# Fitting a helical minibinder to an ASCH domain

How do you grip a surface that offers mostly small hydrophobic side chains and exposed backbone? That is the problem at this site on an ASCH domain-containing protein from Caulobacteraceae. Alanines, prolines and isoleucines lie across its helices and loops, with a few polar and charged groups among them.

Target sequence: MRDEDPIMLSVAPQYARAILAGIKGVELRRRAPRLQAGTRAWLYSTLPVGEVVAMLTIDKVVEAPLAELWGRYGPHTAIARPAFDAYFAGLDRGAALIIRDVQALKEPVSLQALREKGAFQPPQFYRRMGSDAPNALLNDSELHPAVQVAVG

Starting minibinder, 84 residues: NKKSDEEEYEEQFKDLAETFENILIHNFHITDKKELKKLLKLLKKLFKKEVKEEKKSKKKKGGKIDLTDVMVEAIEAYREYRKQ

The predicted pose of the binder on its target:
Amino acid sequence: MRDEDPIMLSVAPQYARAILAGIKGVELRRRAPRLQAGTRAWLYSTLPVGEVVAMLTIDKVVEAPLAELWGRYGPHTAIARPAFDAYFAGLDRGAALIIRDVQALKEPVSLQALREKGAFQPPQFYRRMGSDAPNALLNDSELHPAVQVAVG
Amino acid sequence: NKKSDEEEYEEQFKDLAETFENILIHNFHITDKKELKKLLKLLKKLFKKEVKEEKKSKKKKGGKIDLTDVMVEAIEAYREYRKQ
């Protein structure tokens, strides 16, 4: 696995829709993933959608105290404060993945298509996609032009 | 019912409206009070629609509205309105 290889990033369907709608430019995680700035990511919308719906860029990963994450990024997460508090219960720090250059797929790639040549398991949170990436993602899938989501 | 269903939905909408208004101000830079009020009314309409659908589903969802989806619907409807 190379650090420059794209990842697959799994999010719940409502958050994938919020990213595509331009209201979610920050994805929150309890633990900071080890990603370089500019990492490319296939956006997987989990079941019941079960599709890769976009390519995007992780501009950077910010690990910070929860008060700072909420104060700086809260309006860009597409979640309400009670959901933020529940997600981070038991922690005093978390991570924000800052998203840019969202490119919706013109034709989403279904879980069935991802499994065309074998057992593919979407990641629970994220996974680097090396030479073992499904053929459906290795094709030059047609992407819409990049749009920016609010967060800078 | 310890809290009535209506009281729980009212609390959910309060959280939703606060969150959505912050998104409109910080993400979309909407500062016109008339436009904000119009968007919050749209949000309330969409939330009430979702409440009606939740009541019809016979409680399999546990009674919580997906607030993120309501906000997405509101933004998409707003963009369609702006095209007119």

The binder meets the site mainly with its first and third helices. Every structure here is predicted, and every verdict on binding is computed from those models rather than measured. Each design mutates the current lead and is compared with it.

1. What does Phe13Tyr do in helix 1? Prediction: it outperforms the starting design in silico and becomes the current lead. Neither ring makes steady contact with the target. Elsewhere, the binder's Asn27 loses a hydrogen bond to the backbone of target Ile23, and its Asp69 stops packing against target Gln14. The contacts do not explain the gain.

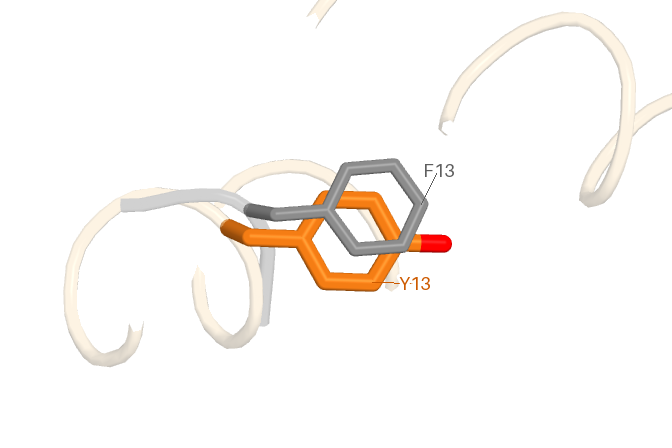
Phe13Tyr, with the old side chain gray and the new one orange; target residues, blue in these close-ups, are too distant to appear here. Only one of the repeated predictions is pictured each time, with dashes for its possible hydrogen bonds; some don't hold up in repeat predictions, and the text doesn't count them.

2. How does the charge reversal Arg79Glu fare in helix 3? Prediction: it underperforms in silico by a wide margin. The arginine donates a hydrogen bond to the backbone of target Ala21, which glutamate's carboxylate cannot do. That may matter in this lead, but the mutant's placement on the target is too uncertain to tell.

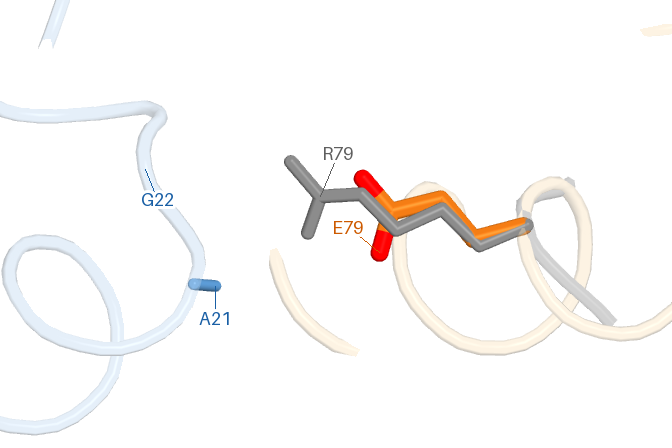
Arg79Glu beside target Ala21 and Gly22.

3. What about Asn22Gly in helix 1? Prediction: this design underperforms in silico. The asparagine has no consistent target contact, and glycine only grazes target Pro75. Glycine tends to loosen helices, although the contacts themselves reveal no cause.

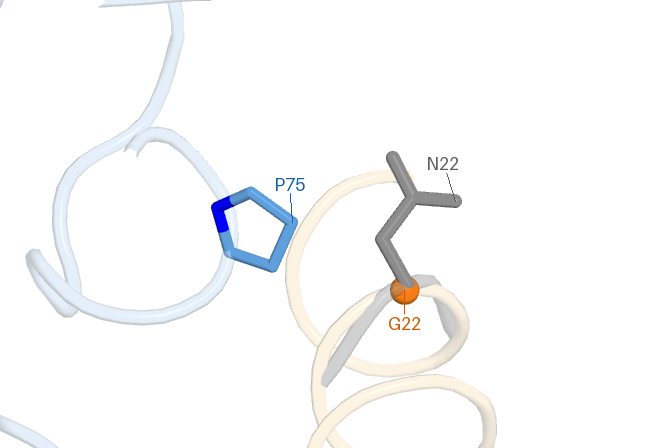
Asn22Gly near target Pro75.

4. What happens in helix 3 with Val72Ile + Arg79Ala? Prediction: in silico, the pair heavily underperforms. Valine rests against target Arg17 and Ala18, whereas isoleucine meets Gln14 and Ala18. The alanine gives up the bond to target Ala21, and the binder's Thr68 loses its hydrogen bond to the backbone of target Ala78. Either mutation could be responsible.

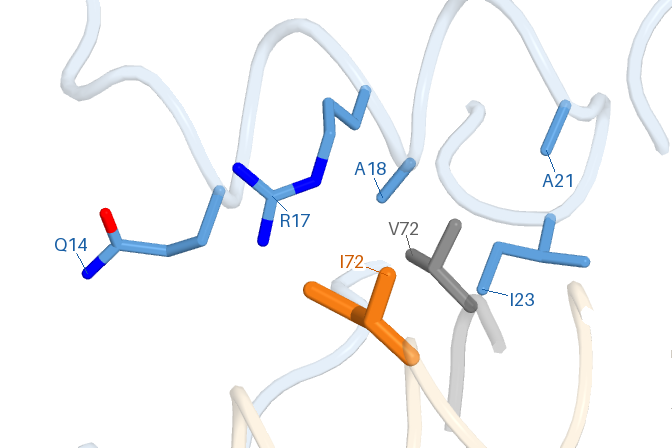
Val72Ile with target Gln14, Arg17, Ala18, Ala21 and Ile23.

5. Where does Arg79Gln leave the design? Prediction: it underperforms the current lead in silico. Glutamine keeps the hydrogen bond to target Ala21, and the binder's Asn27 even regains its bond to target Ile23. The Ala21 bond alone therefore seems insufficient, and arginine's length or charge may also count here.

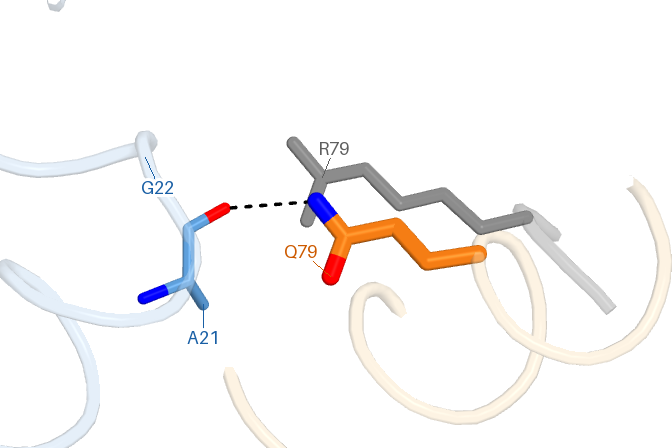
Arg79Gln beside target Ala21 and Gly22.

6. How does Asn22Ala + Arg79His compare? Prediction: the combination underperforms badly in silico. Asn22 has no steady contact to lose, while Arg79 has its link to target Ala21. The models settle on no reliable arrangement for the mutant, so neither its contacts nor the blame can be assigned.

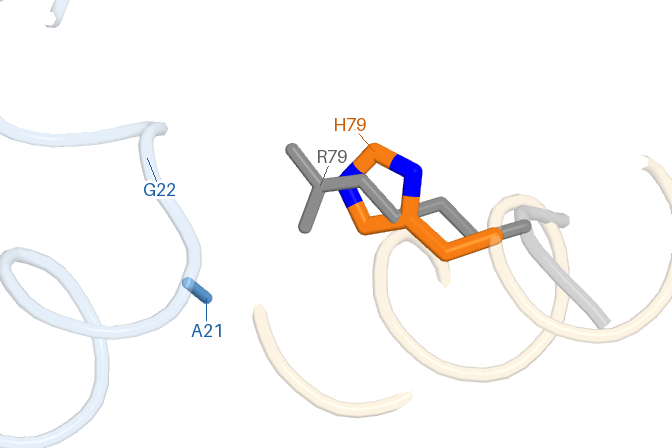
Arg79His beside target Ala21 and Gly22.

7. What comes of Arg79Trp? Prediction: a large drop, with the design underperforming in silico. The backbone hydrogen bond gives way to a glancing touch on target Ala21. The rigid indole apparently finds little to pack against at this edge of the site.

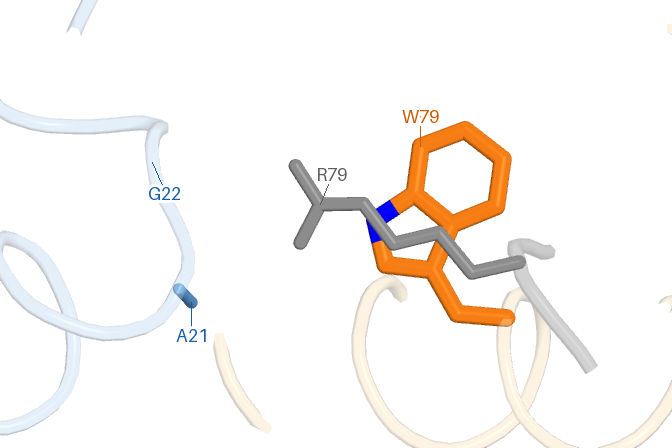
Arg79Trp beside target Ala21 and Gly22.

8. What is the effect of Thr19Ile + Val72Gln, one mutation in each contacting helix? Prediction: together they severely underperform in silico. In the current lead, Thr19 sits against target Ala80, and Val72 against target Arg17 and Ala18. Added bulk at the first or polarity at the second could disturb the fit, but no trustworthy complex emerges to check.

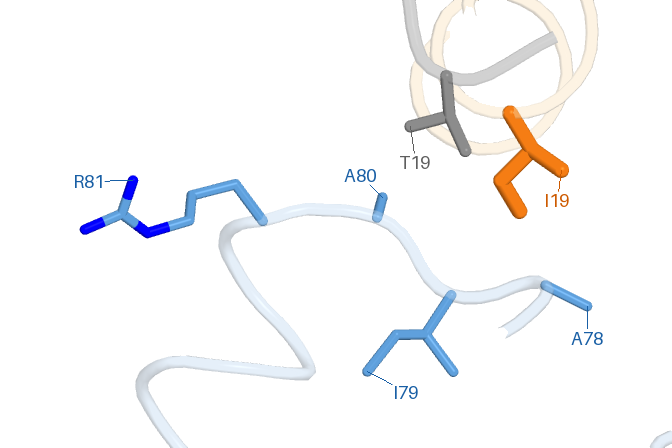
Thr19Ile with target Ala78, Ile79, Ala80 and Arg81.

9. How does helix 1 respond to Asn22Leu? Prediction: the design underperforms in silico. Leucine packs against target Pro75, a contact asparagine lacks, so an extra hydrophobic contact is no guarantee of progress. Why asparagine does better than both glycine and leucine remains unclear.

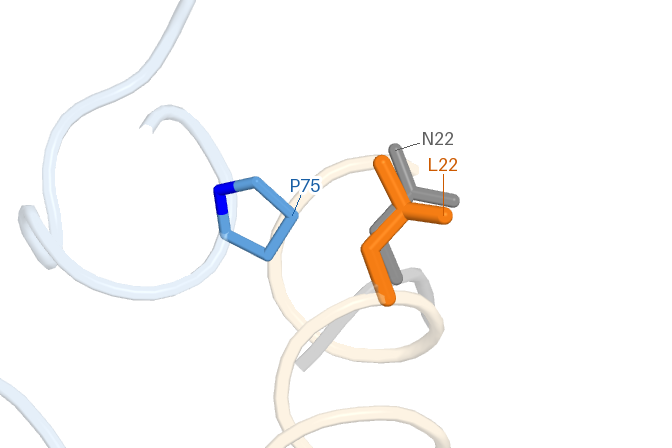
Asn22Leu near target Pro75.

10. What does Asn27Arg bring to helix 1? Prediction: it outperforms in silico and takes over as the current lead. Asparagine hydrogen-bonds to target His76 and the backbone of Pro75, and touches Ala150. Arginine keeps a bond to His76, trades the Pro75 bond for one to the Gly22 backbone, and lies against target Ile23, Lys24, His76 and Val149. The binder's Phe28 also gains contact with target Gly22, and its Val72 with target Ile23. Arginine plausibly suits this spot because its long stem can pack while its tip donates hydrogen bonds.

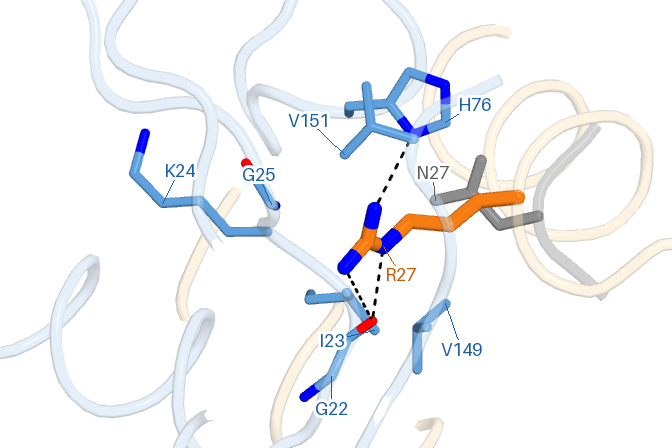
Asn27Arg among target Gly22, Ile23, Lys24, Gly25, His76, Val149 and Val151.

11. How does Asp15Val + Arg27Met do in helix 1? Prediction: this pair underperforms in silico. Valine touches target Pro82 just as aspartate does. Methionine still packs against target Ile23 and His76, but loses both of arginine's hydrogen bonds and its reach to Lys24 and Val149. The missing polar tip is a likely cause, though the valine may contribute.

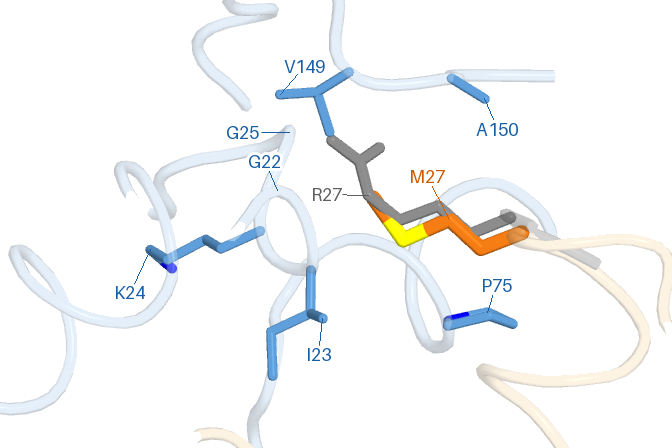
Arg27Met with target Gly22, Ile23, Lys24, Gly25, Pro75, Val149 and Ala150.

12. What follows from Thr19Trp + Arg79Trp? Prediction: the double mutant greatly underperforms in silico. Trp19 moves off target Ala80 onto Ala78 and Ile79, while Trp79 keeps a hydrogen bond to target Ala21. The binder's Asp15 and His26 lose target Pro82 and Pro75 respectively, suggesting that helix 1 shifts. Arg79Trp fares poorly alone in the earlier lead, so Trp19's share is uncertain.

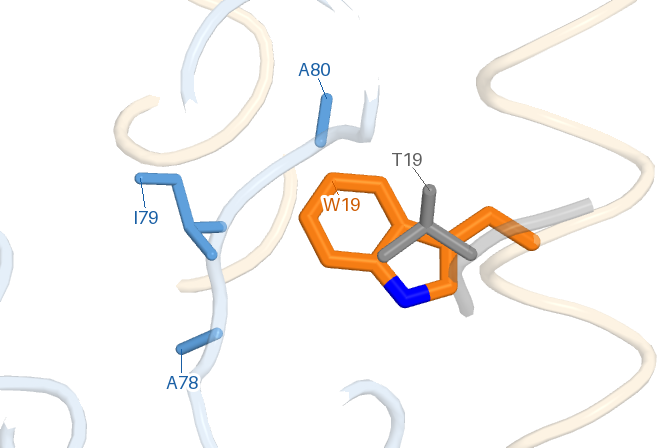
Thr19Trp with target Ala78, Ile79 and Ala80.

13. What about Ser4Thr + Arg27Tyr? Prediction: in silico, it underperforms by a long way. Binder position 4, in a loop, makes no steady target contact with either residue. Tyrosine packs broadly and hydrogen-bonds to target His76 and the Gly25 backbone, but arginine's bond to Gly22 disappears. So do the contacts of binder Phe28 with target Gly22 and binder Val72 with target Ile23. The stiff ring may fit less well, though it is not tested alone.

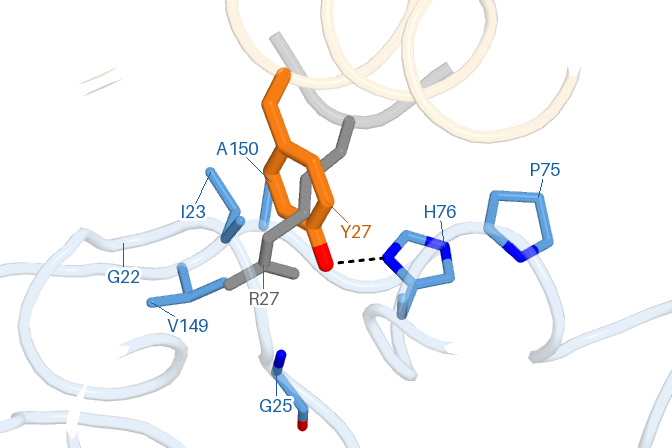
Arg27Tyr among target Gly22, Ile23, Gly25, Pro75, His76, Val149 and Ala150.

14. How does helix 3 take Glu73Asp + Ile75Tyr? Prediction: the pair outperforms in silico, and both mutations enter the current lead. Aspartate forms a salt bridge with target Arg17, where the longer glutamate has no steady contact. Tyrosine takes over isoleucine's packing against target Ile23. The binder's Arg27 adds a bond to the Ile23 backbone, and its Glu76 settles against target Ala21, while Arg79 loses its bond there. The salt bridge is an appealing explanation, but neither mutation can claim the gain alone.

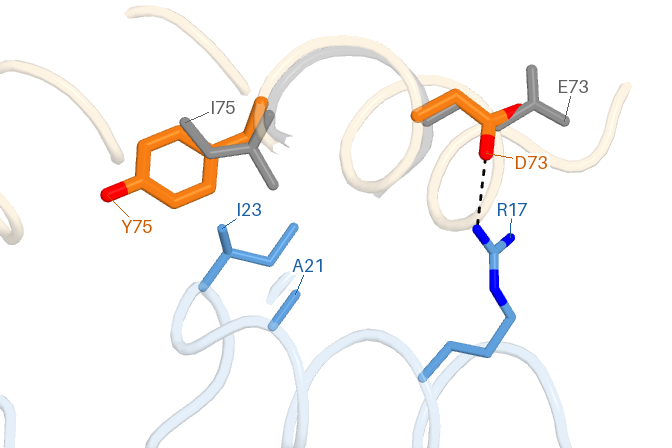
Glu73Asp + Ile75Tyr with target Arg17, Ala21 and Ile23.

15. What difference does Tyr75Phe make? Prediction: it roughly matches the current lead in silico, so tyrosine stays. Both rings pack against target Ile23, suggesting that the hydroxyl is dispensable. The binder's Arg79 recovers its bond to target Ala21, while its Phe28 loses target Gly22.

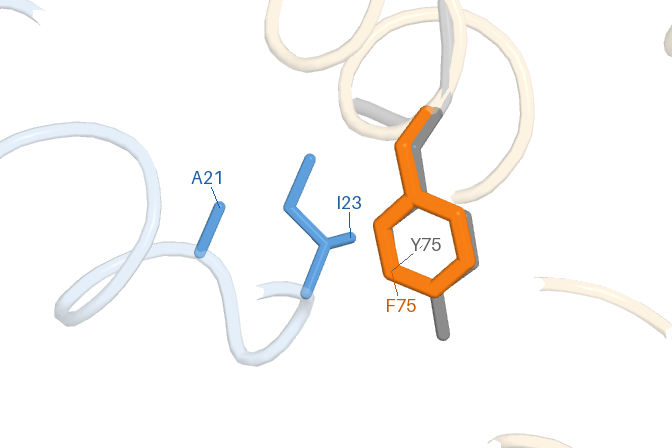
Tyr75Phe with target Ala21 and Ile23.

16. How does Thr19Leu fare in helix 1? Prediction: it sharply underperforms in silico. Leucine extends threonine's contact with target Ala80 to Ala78 and Ile79. However, binder Asp15 loses target Pro82, binder Asp66 loses target Gln14, and binder Thr68 loses its bond to target Ala78. The larger side chain may wedge the partners apart, a reading consistent with the designs carrying isoleucine and tryptophan here.

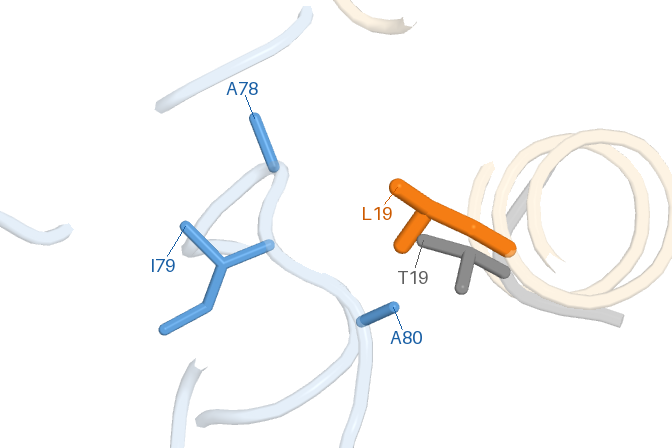
Thr19Leu with target Ala78, Ile79 and Ala80.

17. What does Arg79Glu do in the current lead? Prediction: the two perform about equally in silico, and arginine stays. Arg79 now only brushes target Ala21, and glutamate makes no steady contact. A mutation that is very costly in design 2 is neutral here, perhaps because the interface no longer leans on this position.

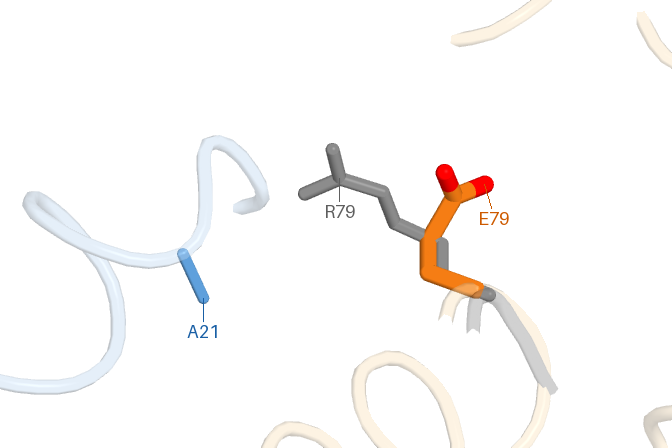
Arg79Glu near target Ala21.

The best overall is design 14, carrying Phe13Tyr + Asn27Arg + Glu73Asp + Ile75Tyr. It far outperforms the starting design in silico, and its interface is predicted with confidence.

Final sequence: NKKSDEEEYEEQYKDLAETFENILIHRFHITDKKELKKLLKLLKKLFKKEVKEEKKSKKKKGGKIDLTDVMVDAYEAYREYRKQ

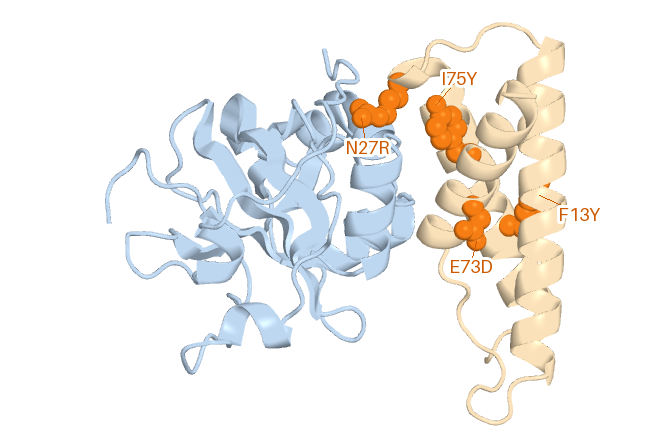
The final complex, with the target pale blue, the binder pale orange and the side chains that differ from the start as orange spheres.

So what does this target want? On helix 1, the predictions favor arginine at binder position 27, packing against target Ile23, His76 and Val149 while bonding to His76 and the Gly22 and Ile23 backbone. They favor a compact threonine at 19 against target Ala80. The binder's Asp15 and His26 rest on the two target prolines, and its Phe28 joins the packing around target Ile23. Tyr13 and Asn22 are preferred for reasons the contacts leave open.

On helix 3, the favored arrangement has binder Asp69 and Asp73 pairing with target Arg17, Val72 nestled against target Arg17, Ala18 and Ile23, and either tyrosine or phenylalanine at 75. The binder's Thr68 bonds to the backbone of target Ala78, with Met71 packed alongside.

The predictions argue against larger hydrophobic residues at binder position 19, glycine or leucine at 22 and, more tentatively, methionine or tyrosine at 27. They also discourage replacing Arg79 in the earlier lead, where it bonds to target Ala21, although glutamate is tolerated there in the final design.